Scientist: The target is carbonyl reductase [NADPH] 1: MKTNFFGTRAVCMELLPLIKPQGRVVNVSSQIMRDALKKCSPELQKKFRSETITEEELVGLMNKFVEDLKKGVHDKEGWPDSAYGVTKIGVTVLSRIHARKLSEQRRGDKILLNACCPGWVRTDMGGPKATKSPEEGAETPVYLALLPPDAEGPHGQFVQEKRVEPW

The starting minibinder is: MLAPYLASLEDAREALRRLRRGEDELSLEELREIVREGRAVILPSGASMVADRPDVSEEEKEEFREISAEFIELISSEQ

A model of the two together, with the target as the first chain:
Amino acid sequence: MKTNFFGTRAVCMELLPLIKPQGRVVNVSSQIMRDALKKCSPELQKKFRSETITEEELVGLMNKFVEDLKKGVHDKEGWPDSAYGVTKIGVTVLSRIHARKLSEQRRGDKILLNACCPGWVRTDMGGPKATKSPEEGAETPVYLALLPPDAEGPHGQFVQEKRVEPW
Amino acid sequence: MLAPYLASLEDAREALRRLRRGEDELSLEELREIVREGRAVILPSGASMVADRPDVSEEEKEEFREISAEFIELISSEQ
Repeated sequence: MKTNFFGTRAVCMELLPLIKPQGRVVNVSSQIMRDALKKCSPELQKKFRSETITEEELVGLMNKFVEDLKKGVHDKEGWPDSAYGVTKIGVTVLSRIHARKLSEQRRGDKILLNACCPGWVRTDMGGPKATKSPEEGAETPVYLALLPPDAEGPHGQFVQEKRVEPW
Repeated sequence: MLAPYLASLEDAREALRRLRRGEDELSLEELREIVREGRAVILPSGASMVADRPDVSEEEKEEFREISAEFIELISSEQ
């Protein structure tokens, strides 16, 4: 949790202001975050799906998850069992927040920022669902990274199989 | 993993070599300097990619695809 979400955020805070026009930012998330989100309490689901959630509110939720895990009360507080899933919810929501800030603060610079899922990629440690080669797993991230300079989107979206997916 | 996709293809290859050796800790200041020199944005374990440089040849795009596949393999094995 701490390395994946908080590390990602720390890097973004320093680097996003430096991105040149027509830059592309691709955050690797996972379709597992959709299942994890459905298992959150209704209150948490509403907060994560909010179009107006602030970065400070998201950070507060991630810190609360870490504290609830330490106290052994994450189930009672409405969290799913998957820490990996909660991490990827955080990355996905952060991506939406950062895309919104870019649209507000860098209007006209044509910077596109998205989150994606590479699918189930075969590795030395792959499970029974892993059917994609690494080359196939890179197809969606590369598609987003190579969007033409004048492209208007996707932006602030979760993308899988080169398609915007709701969450 | 802090530095998988950098300002150039050579920077990206070196970042992969470092990660495979277990040397994946870059300071935030090092990351800031890398981004200032190029258009790459690197995020830990949730890799960010910055692409579509004005003069990237089709050969360079193919190398970028290859590097990206290696990066995806690496981060997928840590899931």

Colleague: Every structure and every verdict on binding here is a computed prediction, with nothing measured.

Scientist: The first variant has V35L and V56L. What do those binder valines touch?

Colleague: V35, in helix 2, rests against the target's L15 and L18, while loop residue V56 has no lasting contact. The variant is expected to be a stronger binder and becomes the running best. L35 keeps only L15, and L56 grazes the target's L146. Extra nonpolar reach may help, but neither mutation is tested alone.

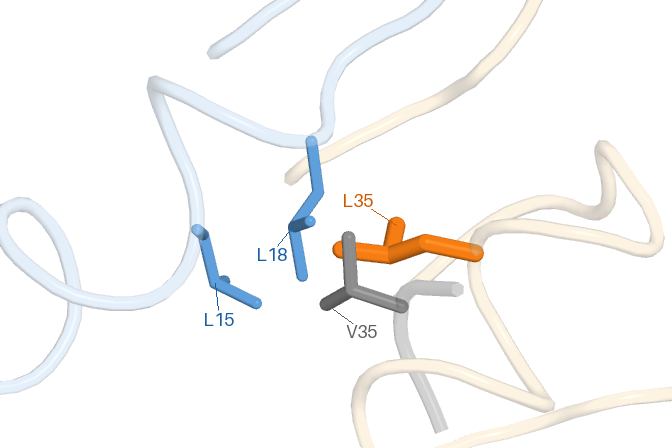
V35L beside the target's L15 and L18, with the old side chain gray, the new one orange and target residues blue. The close-ups each come from a single predicted structure, whose polar contacts are dashed; some don't hold up in repeat predictions, and the text doesn't count them.

Scientist: What about L28F alone, in helix 2?

Colleague: L28 now leans on the target's E14. The variant scores level with the running best and is not kept. The ring meets the same glutamate, apparently adding little.

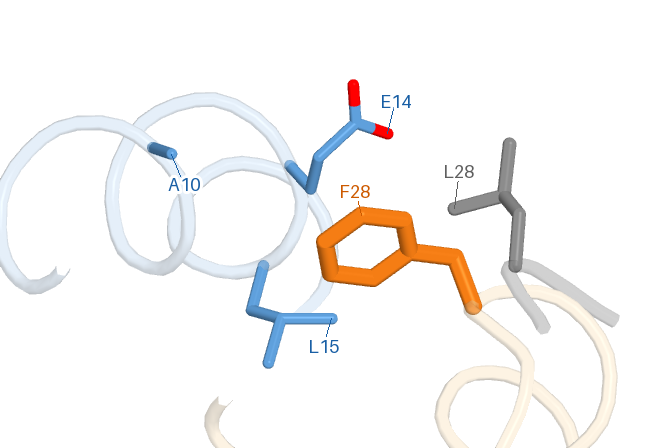
L28F with the target's A10, E14 and L15.

Scientist: And L28F together with Y5S, A47G and A51V?

Colleague: L28 touches E14 as before, and Y5, in helix 1, is off the interface. In strand 2, A47 and A51 make backbone hydrogen bonds to the target's V28 and R24. The combination is computed to be favorable, so all four carry forward. Both bonds survive, V51 reaches the target's A145, and F28 adds A10 and V11. The binder's P54 and K61 also meet Q22 and L146, respectively. Broader packing is a plausible reason, though no single mutation can claim it.

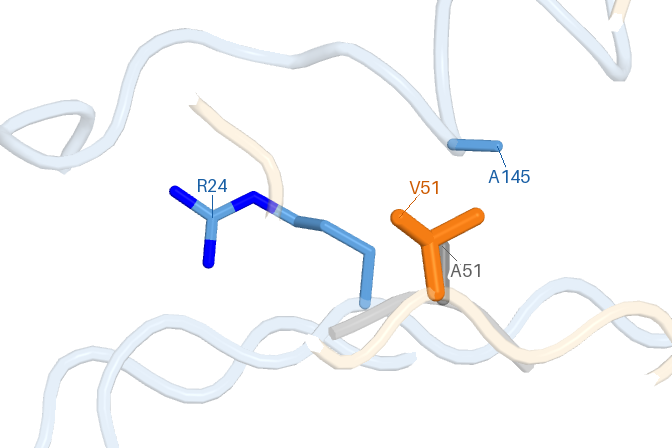
A51V with the target's R24 and A145.

Scientist: How do the loop mutations G46S and D52N fare?

Colleague: G46 hydrogen-bonds through its backbone to the target's T8, and D52 lies against K20, bonding to its backbone. This variant scores above the running best and replaces it. S46 keeps its bond and adds contact with T8 and V11, while N52 does what the aspartate did. The serine may fill a gap, though removing a charge could also matter.

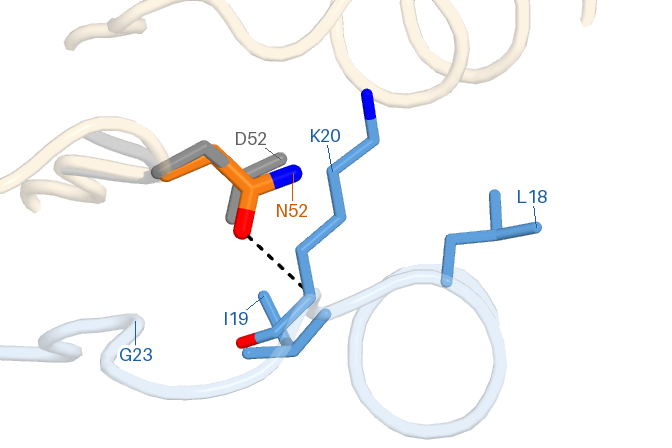
D52N with the target's L18, I19, K20 and G23.

Scientist: What happens with E37M and I72A?

Colleague: E37, in helix 2, only brushes the target's K20, but I72, in helix 3, sits among P118, V121, G137, A138 and P141. The result is expected to be a weaker binder and is dropped. M37 finds no partner, and A72 retains just G137 and A138. Alanine probably leaves that nonpolar hollow underfilled, although M37 may contribute.

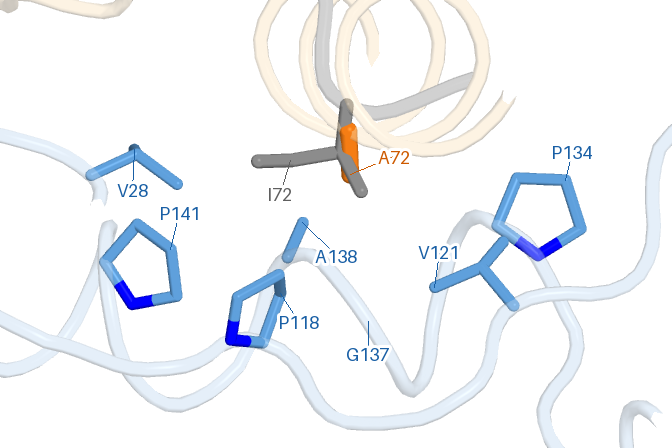
I72A with target residues including P118, V121, G137, A138 and P141.

Scientist: Suppose the running best takes V51E and F71W.

Colleague: V51 pairs with the target's R24 backbone and touches A145, while F71, in helix 3, skims V28. The variant scores far below the running best, and the prediction cannot place the binder reliably. That leaves no contacts to interpret. A charge beside nonpolar A145 could be costly, as could the bulkier tryptophan.

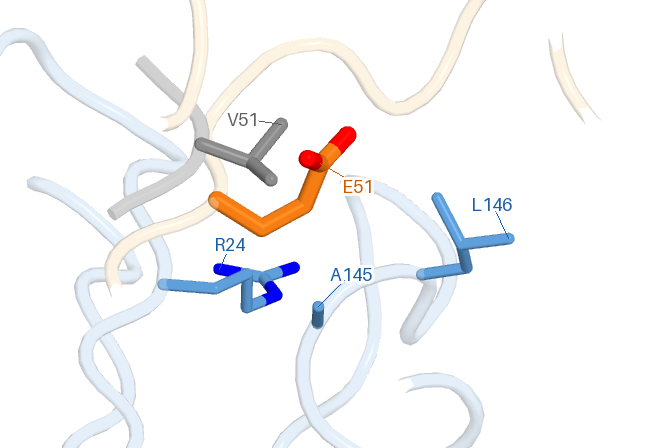
V51E with the target's R24, A145 and L146.

Scientist: What about F71L with S77A, both in helix 3?

Colleague: F71 has that marginal contact with the target's V28, and S77 rests on T123. The pair is computed to be neutral and is left behind. L71 comes away from the target, and A77 still meets T123. Elsewhere, the binder's N52 gains contacts with L18 and I19, while S46 loses V11. Neither the ring nor the hydroxyl seems essential.

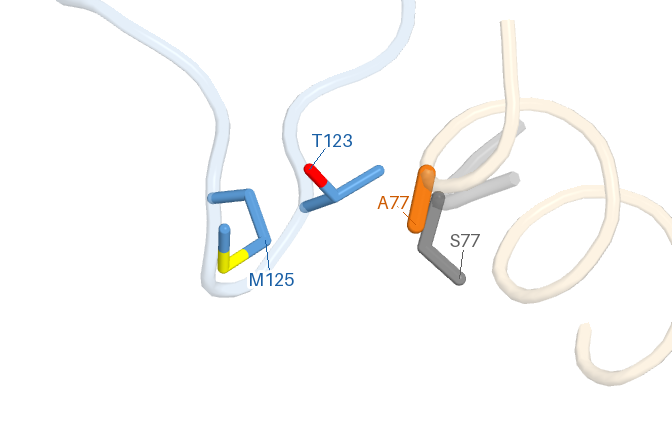
S77A with the target's T123 and M125.

Scientist: And V51I with A69S?

Colleague: V51 engages the target's R24 and A145, and A69, in helix 3, lies against P134 and E135. Predicted binding is about the same, so the running best stands. I51 preserves both contacts, while S69 keeps only E135. Position 51 seems to accommodate a slightly larger nonpolar group.

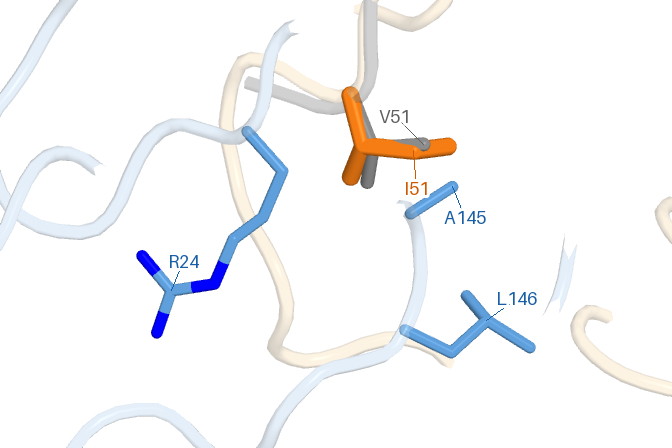
V51I with the target's R24, A145 and L146.

Scientist: How does G38A with V51R compare?

Colleague: G38, in a loop, lightly touches the target's K20, and V51 still holds R24 and A145. These mutations are computed to be strongly unfavorable and are discarded. The binder shifts: R51 loses the backbone pairing and merely grazes K20, A38 lands on V11, and helix 2 gives up contacts with E14, L15 and L18. Both charged replacements at 51 accompany large drops, suggesting that charge suits it poorly, though losing the flexible glycine could also distort the loop.

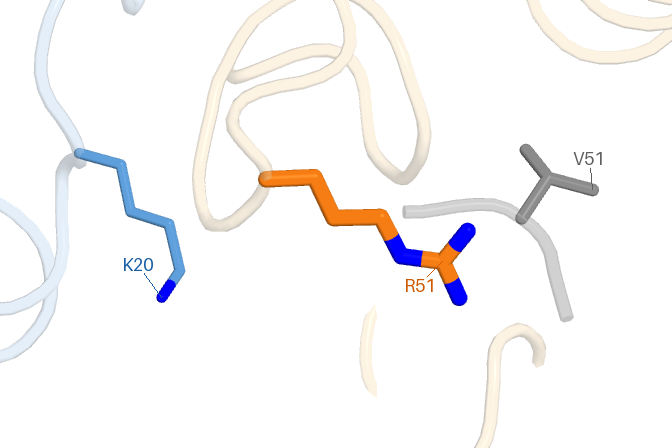
V51R near the target's K20, with the old binder laid onto the new pose.

Scientist: What does R36K do by itself?

Colleague: R36, in helix 2, hydrogen-bonds through its backbone to the target's K20. The variant scores about even, and arginine stays. Lysine keeps both the bond and the positive charge, which probably explains the tie.

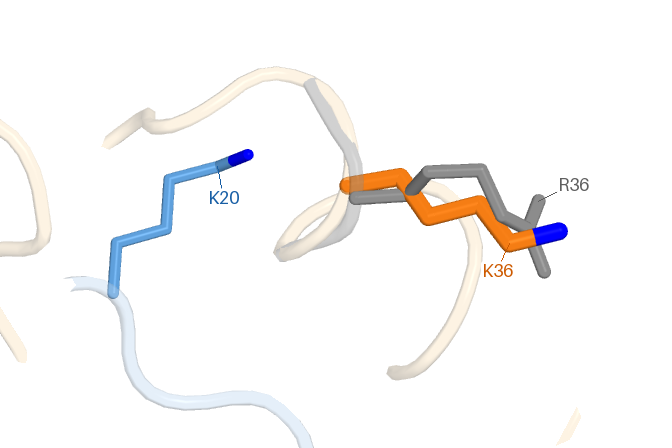
R36K with the target's K20.

Scientist: What about M49A and I72Y?

Colleague: M49, in strand 2, pairs with the target's V26 backbone and touches P141, part of the hollow that I72 fills. This variant scores below the running best and is rejected. Y72 keeps all the isoleucine's partners, but A49 loses P141. The binder's S46 and G47 also lose their backbone bonds to T8 and V28. A missing methionine or an oversized ring might loosen the strand pairing.

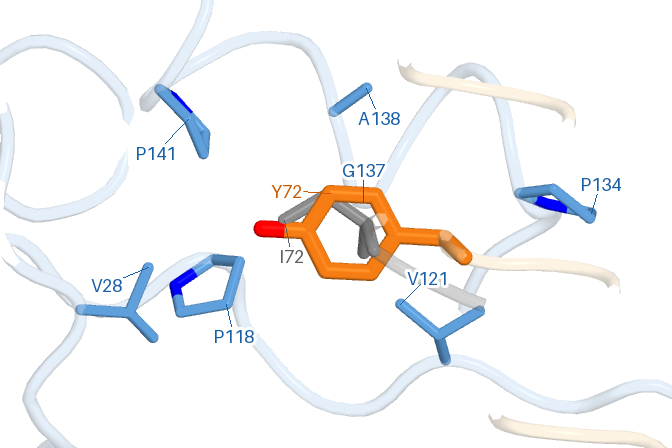
I72Y with target residues including P118, V121, G137, A138 and P141.

Scientist: And V50I alone, in the same strand?

Colleague: V50 nestles against the target's L15 and V25. The mutation is computed to be favorable and joins the running best. I50 keeps both and reaches I19, so its extra carbon probably fills nonpolar space. Nearby, the binder's S46 gains a backbone bond to N4 but loses V11, and V51 loses A145.

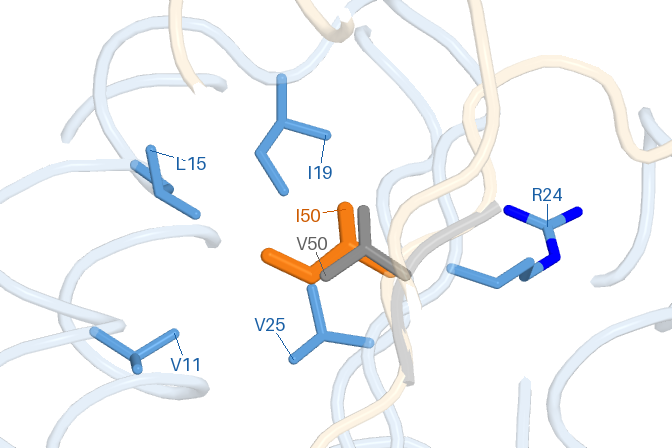
V50I with the target's V11, L15, I19, R24 and V25.

Scientist: What if L35V restores the original valine, alongside S48T?

Colleague: L35 touches only the target's L15, and S48, in strand 2, hydrogen-bonds to N27. Together they are expected to give a stronger binder, and both are kept. V35 contacts L15, L18 and I19, while T48 preserves the bond. Valine may fit this patch better now that I50 is there, and threonine generally suits strands, but their effects cannot be separated.

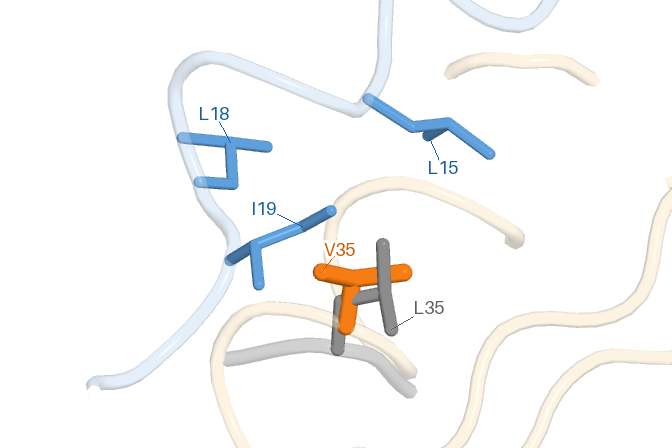
L35V with the target's L15, L18 and I19.

Scientist: How about two tyrosines, F28Y and F64Y?

Colleague: F28 covers the target's A10, V11 and E14, and F64, in helix 3, covers V142, A145 and L146. The prediction is for a weaker binder, so both phenylalanines stay. Y28 loses A10, while Y64 keeps its partners. Neither hydroxyl gains a hydrogen bond to the target, and burying one unpaired may carry a cost.

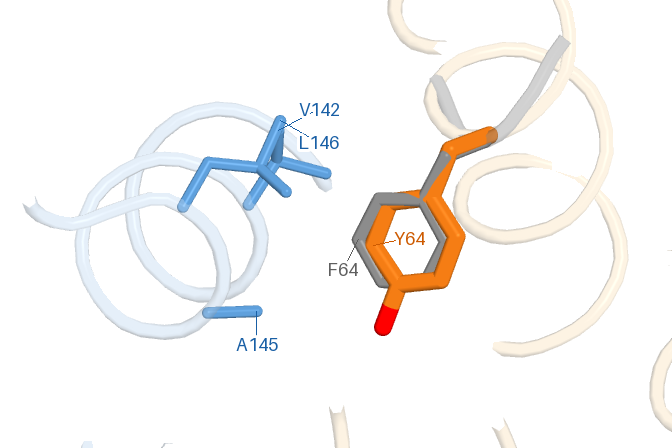
F64Y with the target's V142, A145 and L146.

Scientist: And F28H with S46N?

Colleague: F28 has those same three partners, and S46 touches the target's T8 and bonds to it through its own backbone. The variant scores on a par with the running best and is not adopted. H28 loses A10 but hydrogen-bonds to E14, and N46 adds a bond to the T8 backbone. The polar gains may offset lost packing.

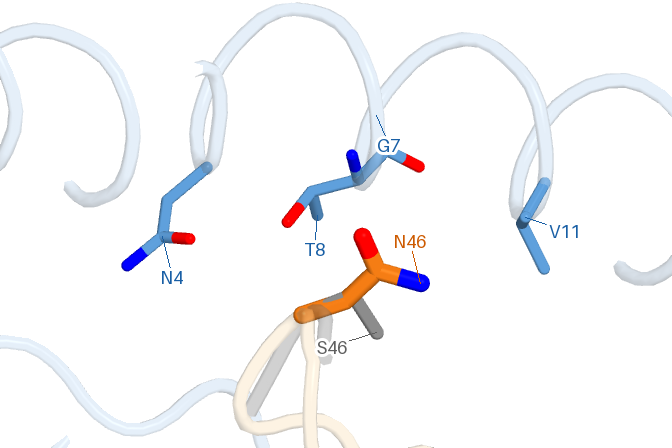
S46N with the target's N4, G7, T8 and V11.

Scientist: What comes of S8L and E78S?

Colleague: Neither S8, in helix 1, nor E78, in helix 3, has a persistent partner on the target. The variant scores above the running best and takes its place. The new residues also stay clear, and the binder's M49 and F71 lose packing against V26 and V28, respectively. The contacts do not explain this gain.

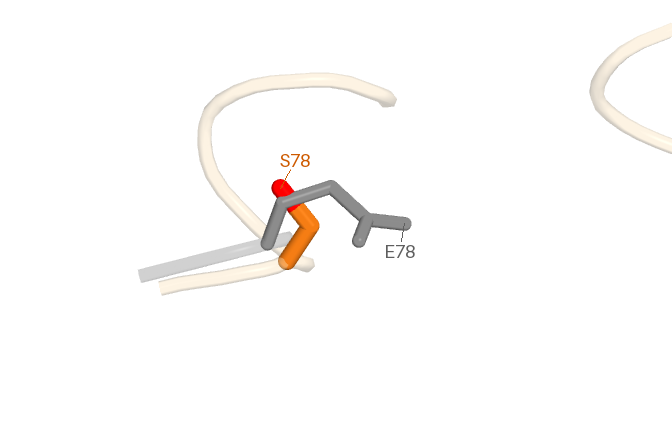
E78S, with no target residue close enough to draw.

Scientist: What about V41P and V51A?

Colleague: V41, in strand 1, is off the interface, and V51 now has only its backbone bond to the target's R24. The pair is computed to be unfavorable and is set aside. A51 keeps that bond and touches A145, while P41 stays clear of the target. The binder's T48 gains V11, but R36 loses L18 and I50 loses I19. Proline lacks a backbone NH and may disturb the binder's sheet, though the alanine could share responsibility.

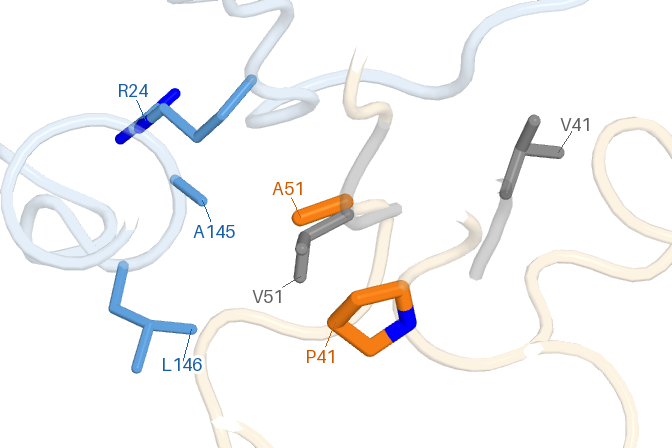
V51A and V41P with the target's R24, A145 and L146.

Scientist: Which design comes out best overall?

Colleague: The variant that adds S8L and E78S. It is expected to be a much stronger binder than the start, with a confidently predicted interface. Its sequence is: MLAPSLALLEDAREALRRLRRGEDELSFEELREIVREGRAVILPSSGTMIVNRPDLSEEEKEEFREISAEFIELISSSQ

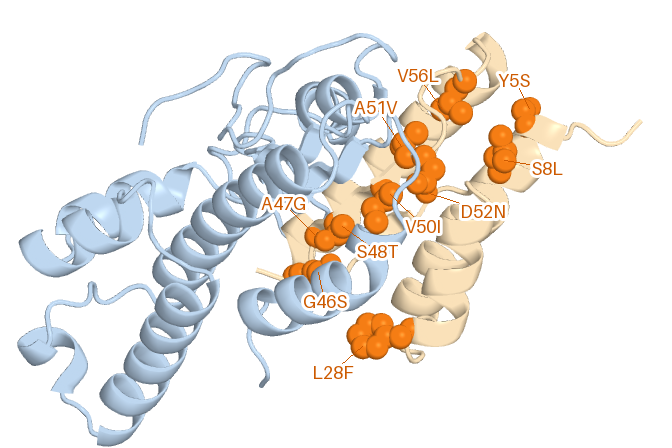
The final complex, with the target pale blue, the binder pale orange and side chains that differ from the start as orange spheres.

Scientist: So what does this target want from a binder?

Colleague: The predictions favor a strand paired with the target's own, flanked by two helices. The binder's G47, M49 and V51 bond to the backbones of V28, V26 and R24, and the hydroxyl of T48 suits N27. Isoleucine at 50, against L15, I19 and V25, is the one gain shown by a single mutation. Position 51 appears to suit valine or isoleucine, with small polar residues at 46 and 52 bonding to T8 and K20.

In helix 2, the favored design places nonpolar F28, L31 and V35 along the target's A10 to I19 stretch, with R32 forming a salt bridge to E14. In helix 3, F64 covers V142, A145 and L146, and I72 fills the hollow between P118 and P141.

The predictions argue against charge at 51, alanine or tyrosine at 72, shortening M49, tyrosines at 28 and 64, and proline in strand 1. Each of those comes from paired mutations, so the individual blame remains an inference.